Designing a nanobody against a group II intron maturase domain

The surface covered by this nanobody is a patch of helices and adjoining loops, where hydrophobic and aromatic side chains lie beside positively charged ones. It belongs to a group II intron maturase-specific domain-containing protein from Desulfobacter, and the sequence shown may be just one domain of it. All structures and outcomes here are computed rather than measured.

Target sequence: MRRSPRSGKWYPHTEPSKRSVERIKATVKRLTHRRRTPISVPNLIDEINYAIQGWSAYFHYKHSTKVLARVKWFTEERVRKHLCVRHKVRTRTNGYKRFSTDFLYNKLYLYRIPTYAKWKRA

Starting nanobody: QVQLVESGGGLVQAGGSLTLSCVASGRTSSIDAMGWFRQAPGKEREFVAAIEWKSGSTNYADSVKGRFTISRDDAKNTVYLQMNSLKPEETAVYYCAASLFDDPVRAEDWYFYWGQGTQVTVSS

In silico complex, binder last:
Amino acid sequence: MRRSPRSGKWYPHTEPSKRSVERIKATVKRLTHRRRTPISVPNLIDEINYAIQGWSAYFHYKHSTKVLARVKWFTEERVRKHLCVRHKVRTRTNGYKRFSTDFLYNKLYLYRIPTYAKWKRA
Amino acid sequence: QVQLVESGGGLVQAGGSLTLSCVASGRTSSIDAMGWFRQAPGKEREFVAAIEWKSGSTNYADSVKGRFTISRDDAKNTVYLQMNSLKPEETAVYYCAASLFDDPVRAEDWYFYWGQGTQVTVSS
Repeated sequence: MRRSPRSGKWYPHTEPSKRSVERIKATVKRLTHRRRTPISVPNLIDEINYAIQGWSAYFHYKHSTKVLARVKWFTEERVRKHLCVRHKVRTRTNGYKRFSTDFLYNKLYLYRIPTYAKWKRA
Repeated sequence: QVQLVESGGGLVQAGGSLTLSCVASGRTSSIDAMGWFRQAPGKEREFVAAIEWKSGSTNYADSVKGRFTISRDDAKNTVYLQMNSLKPEETAVYYCAASLFDDPVRAEDWYFYWGQGTQVTVSS
């Protein structure tokens, strides 16, 4: 449980429910469907970011680390697969080479779901 | 994330010359290559030329080699296409495009950012 030293307020941090997790995964799956290849990659990333950023903002990493990490990994894999399909990258090895994790976050600016403590940033 | 704006299109007589410009703005540090594509009426968009940002290495479609020159001004985030000895069949909308990769510069699917296009018309 974390609290601001000045405000004294603890914001309730809830673990995502199974239903909530399934809904965000379904959203990410829908956004990354192969029929959506006519949508520009920057616009696709913006839609995904809006969804996962909104979903993750309510949860604290400490109470939800494994679940948040699972959704984070699922999102990475769905985005990578979508990019591979639309760009005809046929092997898993080439997919990870072309659309590496660094590429997704630092070149495409995919939102990085927080799975670590943020207290160091205050 | 990146915006591309073309300029320099217009009407020119066959055998004439024209220079296209494309200015990139936004998160331009992620760009590893820029290029030009063109689309004539009723035809598919085709590759014209590209330049890799770090190396300066250039690549040209066979149909324009020796007549077109792509160059860049890194300080202005601008790429240029000098088109000489223009032919009527080169009448098309010319699109500037930017890639986040330094090796897949010919196929349009690897270009994630596109300008609105500039019309080039070459009269007989």

Residues are numbered sequentially along each chain, without an antibody numbering scheme. The nanobody meets the target mainly through its CDR1 and CDR3 loops. Each candidate mutates the current lead, the best nanobody so far, which at first is the starting design.

What happens when CDR3 takes W110F and F112A? The binder's W110 rests against target H87, R98 and F99, and its F112 against target V41, H87, F103 and L108.

The candidate ranks lower than the starting design and cannot be placed reliably on the target. Both mutations shrink an aromatic side chain, so lost packing is a likely cause, though their shares cannot be separated.

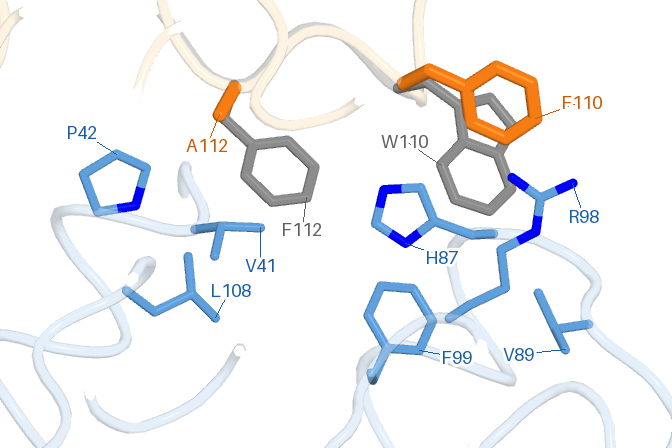
W110F and F112A are overlaid on the earlier pose, with old side chains gray, new ones orange and target residues, including H87, F99 and L108, blue. Each close-up shows one of several predicted models, with close polar atoms joined by dashes; the text goes by what most predictions agree on, which may be fewer bonds.

How does F112A fare alongside D103Y instead? The binder's D103, also in CDR3, forms a salt bridge with target R98, while F112 has the contacts just described.

The predicted effect is negative, and no dependable pose emerges. Tyrosine lacks the charge that pairs with arginine, and alanine cannot fill the space of a ring, so either loss could be responsible.

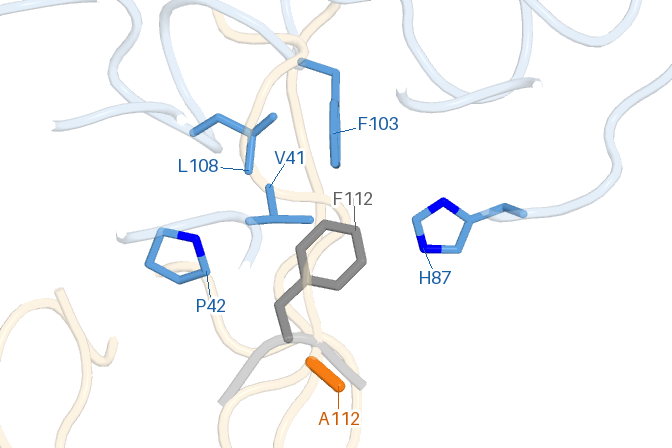
F112A is overlaid on the earlier pose near target V41, H87, F103 and L108.

What about two tyrosines in CDR3, F101Y and D109Y? The binder's F101 lies against target F99 and F103, and its D109 has a backbone hydrogen bond with target H87.

This pair ranks lower, with its placement uncertain. A hydroxyl may be unwelcome beside the target's phenylalanines, or a bulky ring at binder position 109 may disturb the loop.

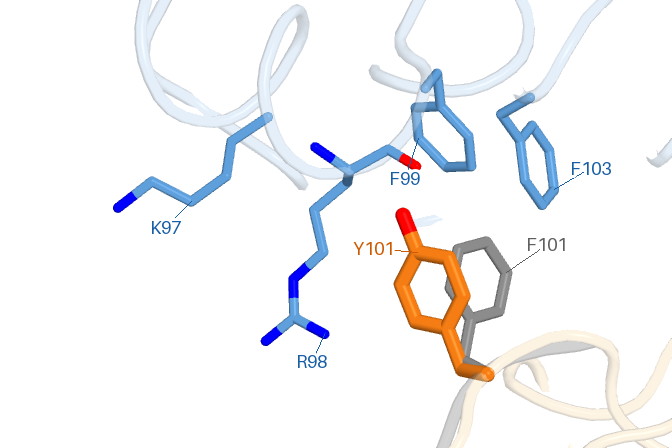
F101Y is shown on the earlier pose beside target R98, F99 and F103.

Where does D103W with F112Y rank? These mutations replace the aspartate paired with target R98 and the ring lying among target V41, H87, F103 and L108.

It ranks lower, and the prediction settles on no clear arrangement. Tryptophan removes a salt bridge and adds considerable bulk, which could explain the drop. The effect of the added hydroxyl cannot be read from this pair alone.

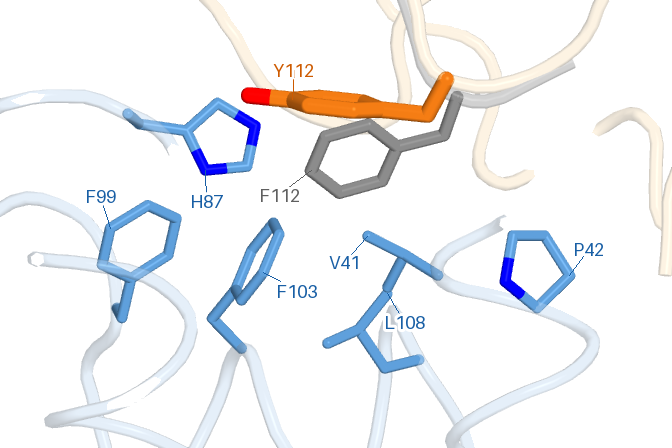
F112Y is shown on the earlier pose among target V41, H87, F99 and L108.

What follows from L100D and P104I in CDR3? The binder's L100 nestles against target F103, K107 and L108, with a backbone hydrogen bond to that lysine. Its P104 only grazes target R98.

The predicted effect is negative, leaving no trustworthy contacts to inspect. Burying a charge among hydrophobic groups is costly, which makes the aspartate a plausible cause, although the proline replacement is not tested separately.

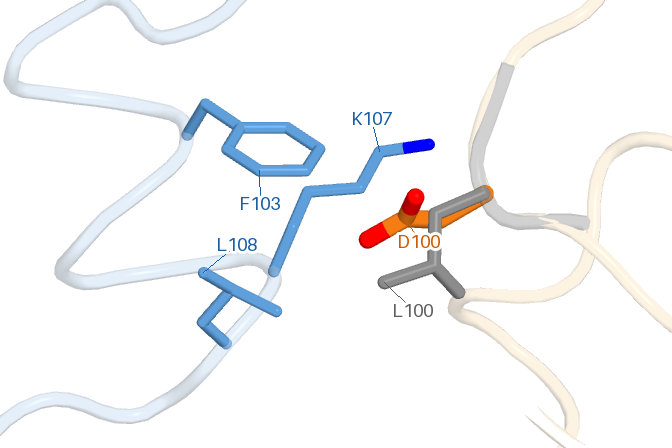
L100D is overlaid on the earlier pose beside target F103, K107 and L108.

How do P104L and V105L compare with the current lead? The binder's P104 has just that glancing contact with target R98, and its CDR3 neighbour V105 has no consistent partner on the target.

The candidate ranks higher and becomes the current lead, so both leucines carry forward. L104 still only brushes target R98, and L105 gains no lasting contact. The contacts do not explain the gain, though a change in the loop's preferred shape is possible.

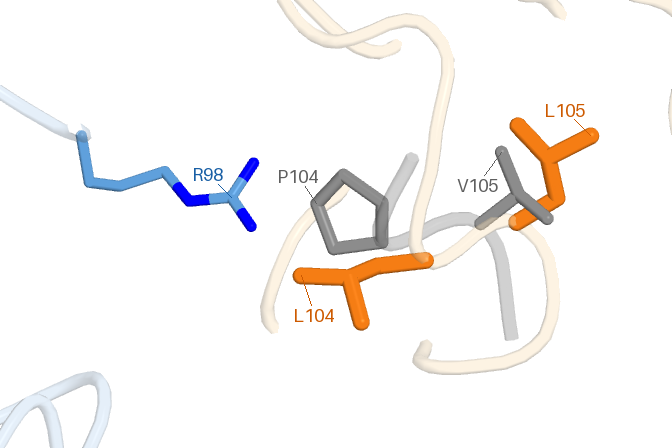
P104L and V105L are shown with target R98.

What do two histidines, F101H and L104H, do? In the current lead, F101 touches target R98 as well as F99 and F103, while L104 skims the same arginine.

The candidate ranks far lower and has no reliable pose. Histidine is smaller and more polar than phenylalanine, so it may suit the target's aromatic patch poorly. Losing the leucine could also contribute.

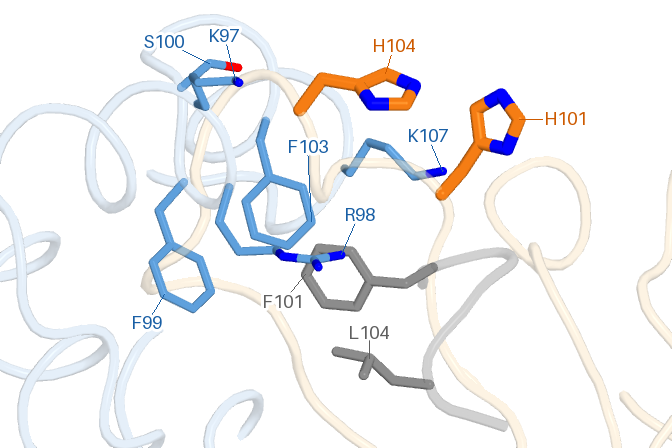
F101H and L104H are overlaid on the earlier pose near target R98, F99 and F103.

How does S30F in CDR1 combine with F112M? The binder's S30 sits against target K107 and shares a backbone hydrogen bond with it. Its F112 now touches target V41, P42, H87 and L108.

The predicted effect is strongly negative, with the interface unresolved. Phenylalanine may crowd the serine's small space, and flexible methionine may be a poor substitute for a flat ring.

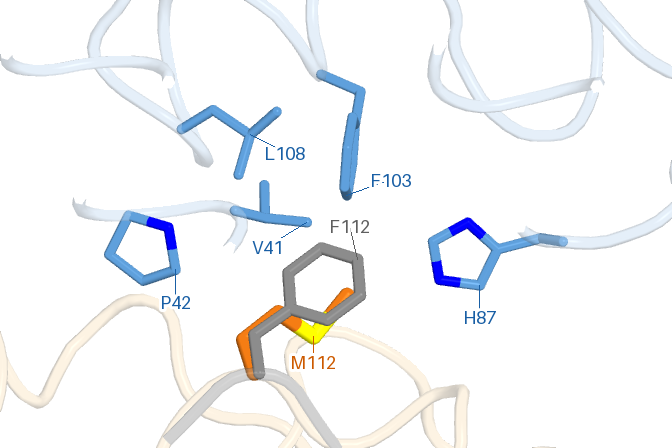
F112M is shown on the earlier pose among target V41, P42, H87 and L108.

What is the result of D32K with D109E? The binder's D32, in CDR1, forms a salt bridge with target K107, and its D109 still has the backbone hydrogen bond with target H87.

This candidate ranks far lower, and its position on the target is uncertain. The charge reversal would set one lysine beside another, so repulsion is a reasonable inference. D109E keeps its charge, but its extra length could matter too.

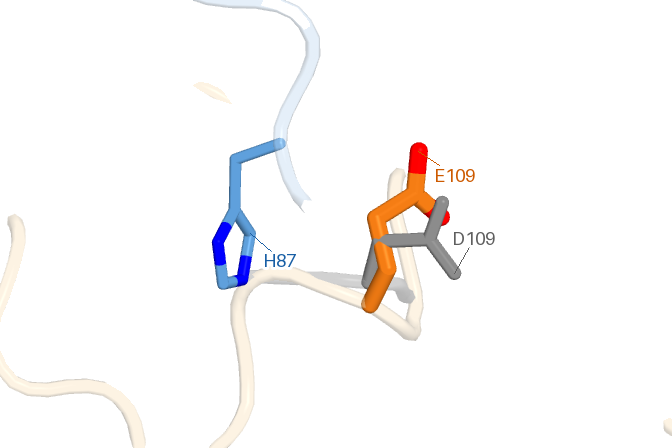
D109E is shown with target H87.

How does F112Y fare when paired with M34V? The binder's M34, in CDR1, makes no regular contact with the target, while its F112 lies against target V41, P42, H87 and L108.

The predicted effect is positive, and both mutations pass into the current lead. Y112 keeps those neighbours and adds a hydrogen bond to target H87, while the binder's D109 loses its backbone bond to that histidine. V34 still has no steady partner.

A ring that both packs and hydrogen bonds plausibly suits this site, though V34 may help indirectly. The result also suggests that D103W was the liability in the earlier pairing with F112Y, but the surrounding sequence differs.

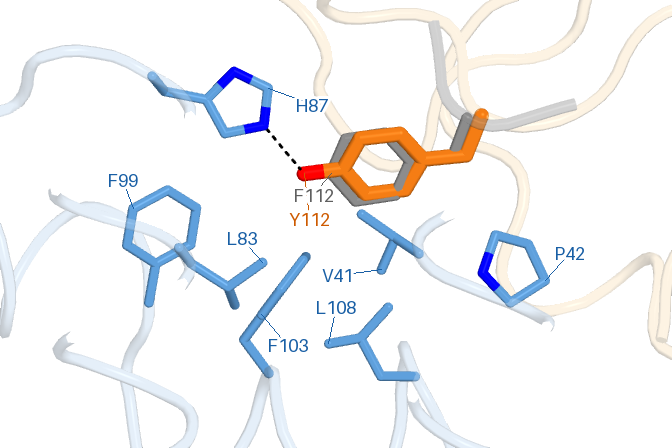
F112Y is shown among target V41, P42, H87 and L108.

What happens when CDR1 takes R27F and S30L? The binder's R27 leans on target Y109, and its S30 has the close contact and backbone hydrogen bond with target K107.

The candidate ranks far lower, and the nanobody is modelled in a different pose. F27 meets target V67 and R70, while L30 touches target R70 and F74 and has a backbone hydrogen bond with target K25. The two hydrophobic residues may fit the original site poorly or favor another patch. Either way, new contacts need not mean a better design.

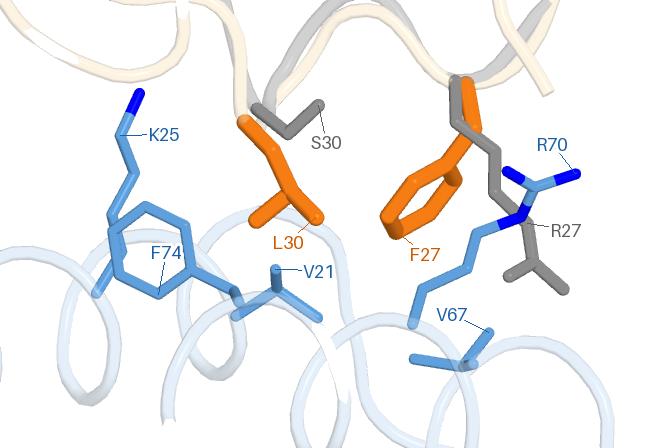
R27F and S30L are shown near target K25, V67, R70 and F74, with the old binder laid onto the new pose.

Where do L104Q and Y112H place the design? The binder's L104 hardly reaches target R98, whereas its Y112 contacts target V41, P42, H87 and L108 and hydrogen bonds to the histidine.

It ranks far lower, without a convincing pose. Histidine can form hydrogen bonds but offers less hydrophobic surface than tyrosine, which may be what counts here. Glutamine might also alter the loop.

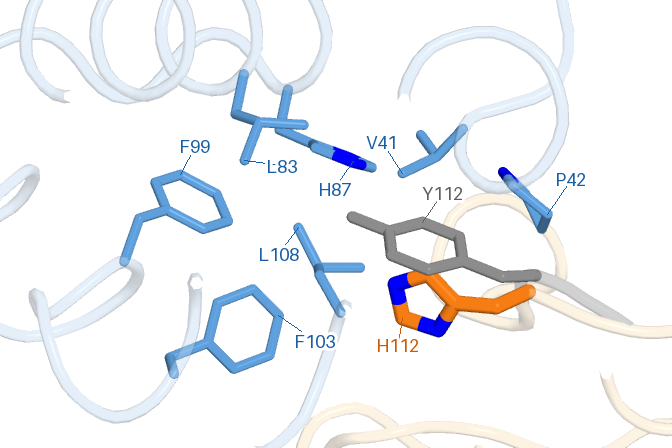
Y112H is overlaid on the earlier pose among target V41, P42, H87 and L108.

What about D102S with Y112W? The binder's D102, in CDR3, has no persistent target contact, and its Y112 has the packing and hydrogen bond just described.

This candidate ranks higher and takes over as the current lead with both mutations. W112 keeps the hydrogen bond to target H87 and touches target V41, L83, H87, F99, F103 and L108, giving up P42. The larger indole ring probably fills this hydrophobic site more fully while still offering a hydrogen bond donor. S102 makes no steady contact, but removing a charge there may contribute.

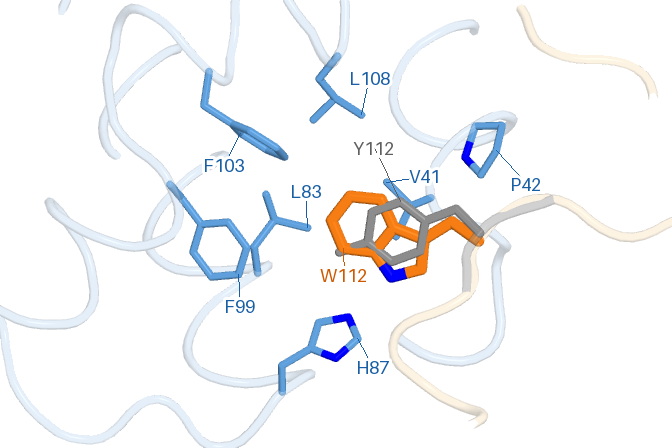
Y112W is shown among target V41, L83, H87, F99, F103 and L108.

How do R27W and W110Q affect the ranking? The binder's R27 rests on target Y109, and its W110 now spreads across target H87, V89, R98 and F99.

The predicted effect is strongly negative, and no pose can be trusted. Glutamine cannot reproduce tryptophan's broad face, so lost packing is a likely cause. The new tryptophan in CDR1 may also fit badly.

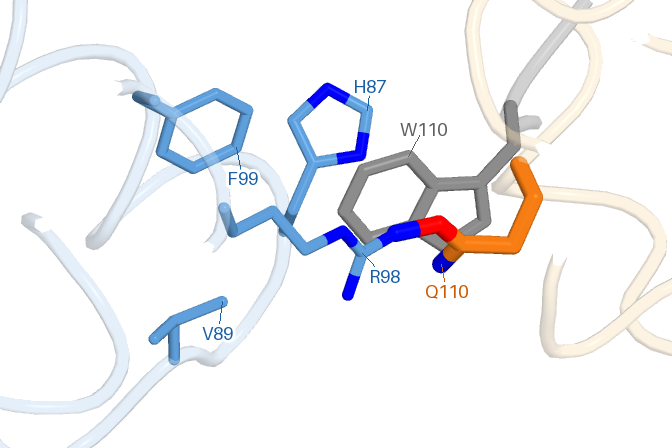
W110Q is shown beside target H87, V89, R98 and F99.

What comes of F101I and Y113G? The binder's F101 lies against target R98, F99 and F103, and its Y113, at the end of CDR3, against target P42.

The pair ranks far lower, with no well-defined interface. Isoleucine is hydrophobic but branched, and may not match a surface that accepts a flat ring. Glycine removes the ring that meets the proline and may loosen the backbone.

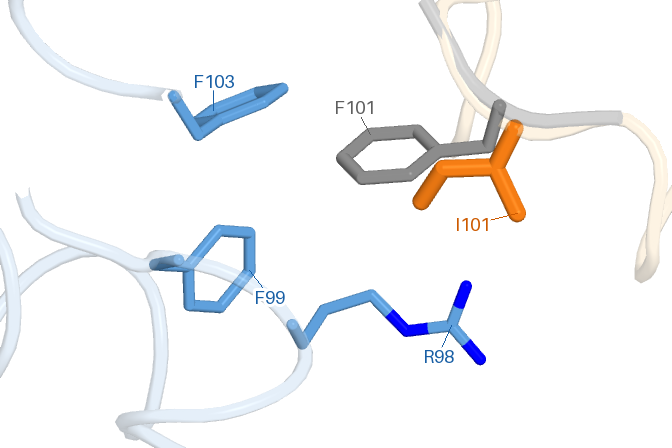
F101I is shown on the earlier pose beside target R98, F99 and F103.

How does D103N fare with Y113D? The binder's D103 supplies the salt bridge to target R98, and its Y113 covers target P42.

The candidate ranks far lower and cannot be positioned with confidence. Asparagine keeps roughly the shape of aspartate without the charge, while Y113D puts a charge beside a nonpolar proline. Either change could account for the fall.

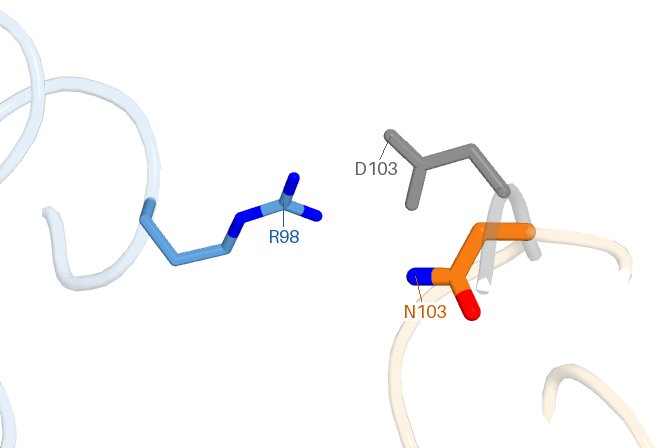
D103N is overlaid on the earlier pose beside target R98.

What do F101L and D103Y do together? Both original residues engage target R98, D103 through its salt bridge and F101 through a ring that also meets target F99 and F103.

The predicted effect is large and negative, and the pose is uncertain. Losing the charge pair and the aromatic ring together plausibly undermines this part of the interface, although neither mutation is isolated.

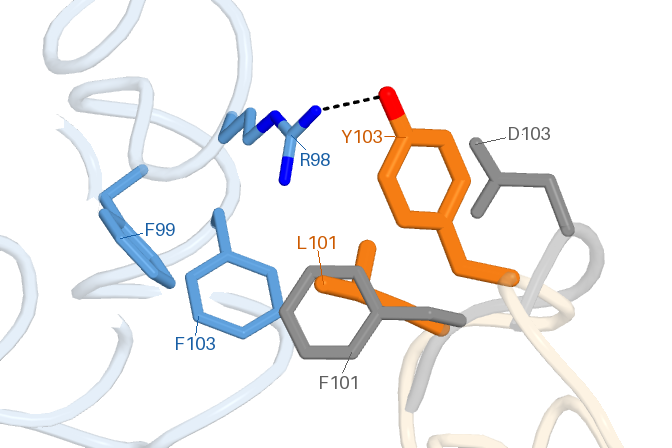
F101L and D103Y are shown with target R98, F99 and F103.

The best design overall is the current lead, which carries M34V, D102S, P104L, V105L and F112W relative to the start. It ranks far higher than the starting nanobody, and its interface is predicted with confidence.

Final nanobody: QVQLVESGGGLVQAGGSLTLSCVASGRTSSIDAVGWFRQAPGKEREFVAAIEWKSGSTNYADSVKGRFTISRDDAKNTVYLQMNSLKPEETAVYYCAASLFSDLLRAEDWYWYWGQGTQVTVSS

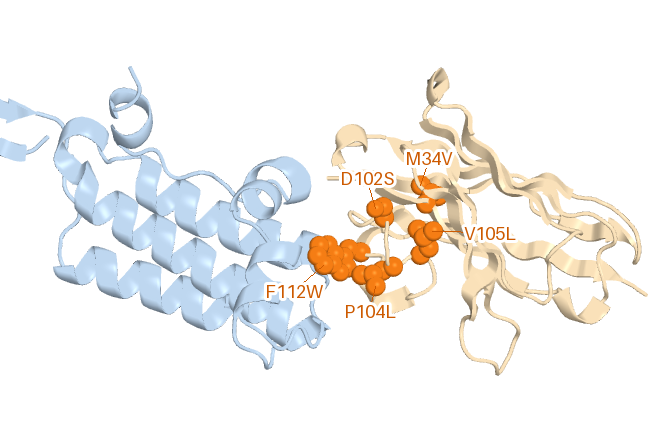
The whole final complex is shown with the target pale blue, the binder pale orange and the side chains that differ from the start as orange spheres.

Against this target, the predictions favor an aromatic CDR3 flanked by acidic residues. Binder position 112 does best with tryptophan, which reaches the hydrophobic site around target V41, L83, F99, F103 and L108 and hydrogen bonds to target H87. The binder's L100, F101, W110 and Y113 supply the surrounding hydrophobic and aromatic packing, while its D32 and D103 pair with target K107 and R98, respectively. In CDR1, the favored designs keep a small serine at position 30 beside target K107 and arginine at 27 against target Y109. The binder's V34, S102, L104 and L105 accompany gains despite little or no contact, so their roles remain uncertain.

The predictions disfavor candidates that shrink the interface aromatics, replace F101, put charge at binder position 100 or 113, remove either salt bridge, or place bulky hydrophobic residues at 27 or 30. Because every candidate changes two residues, these preferences are inferences from pairs, and they are firmest where several candidates agree.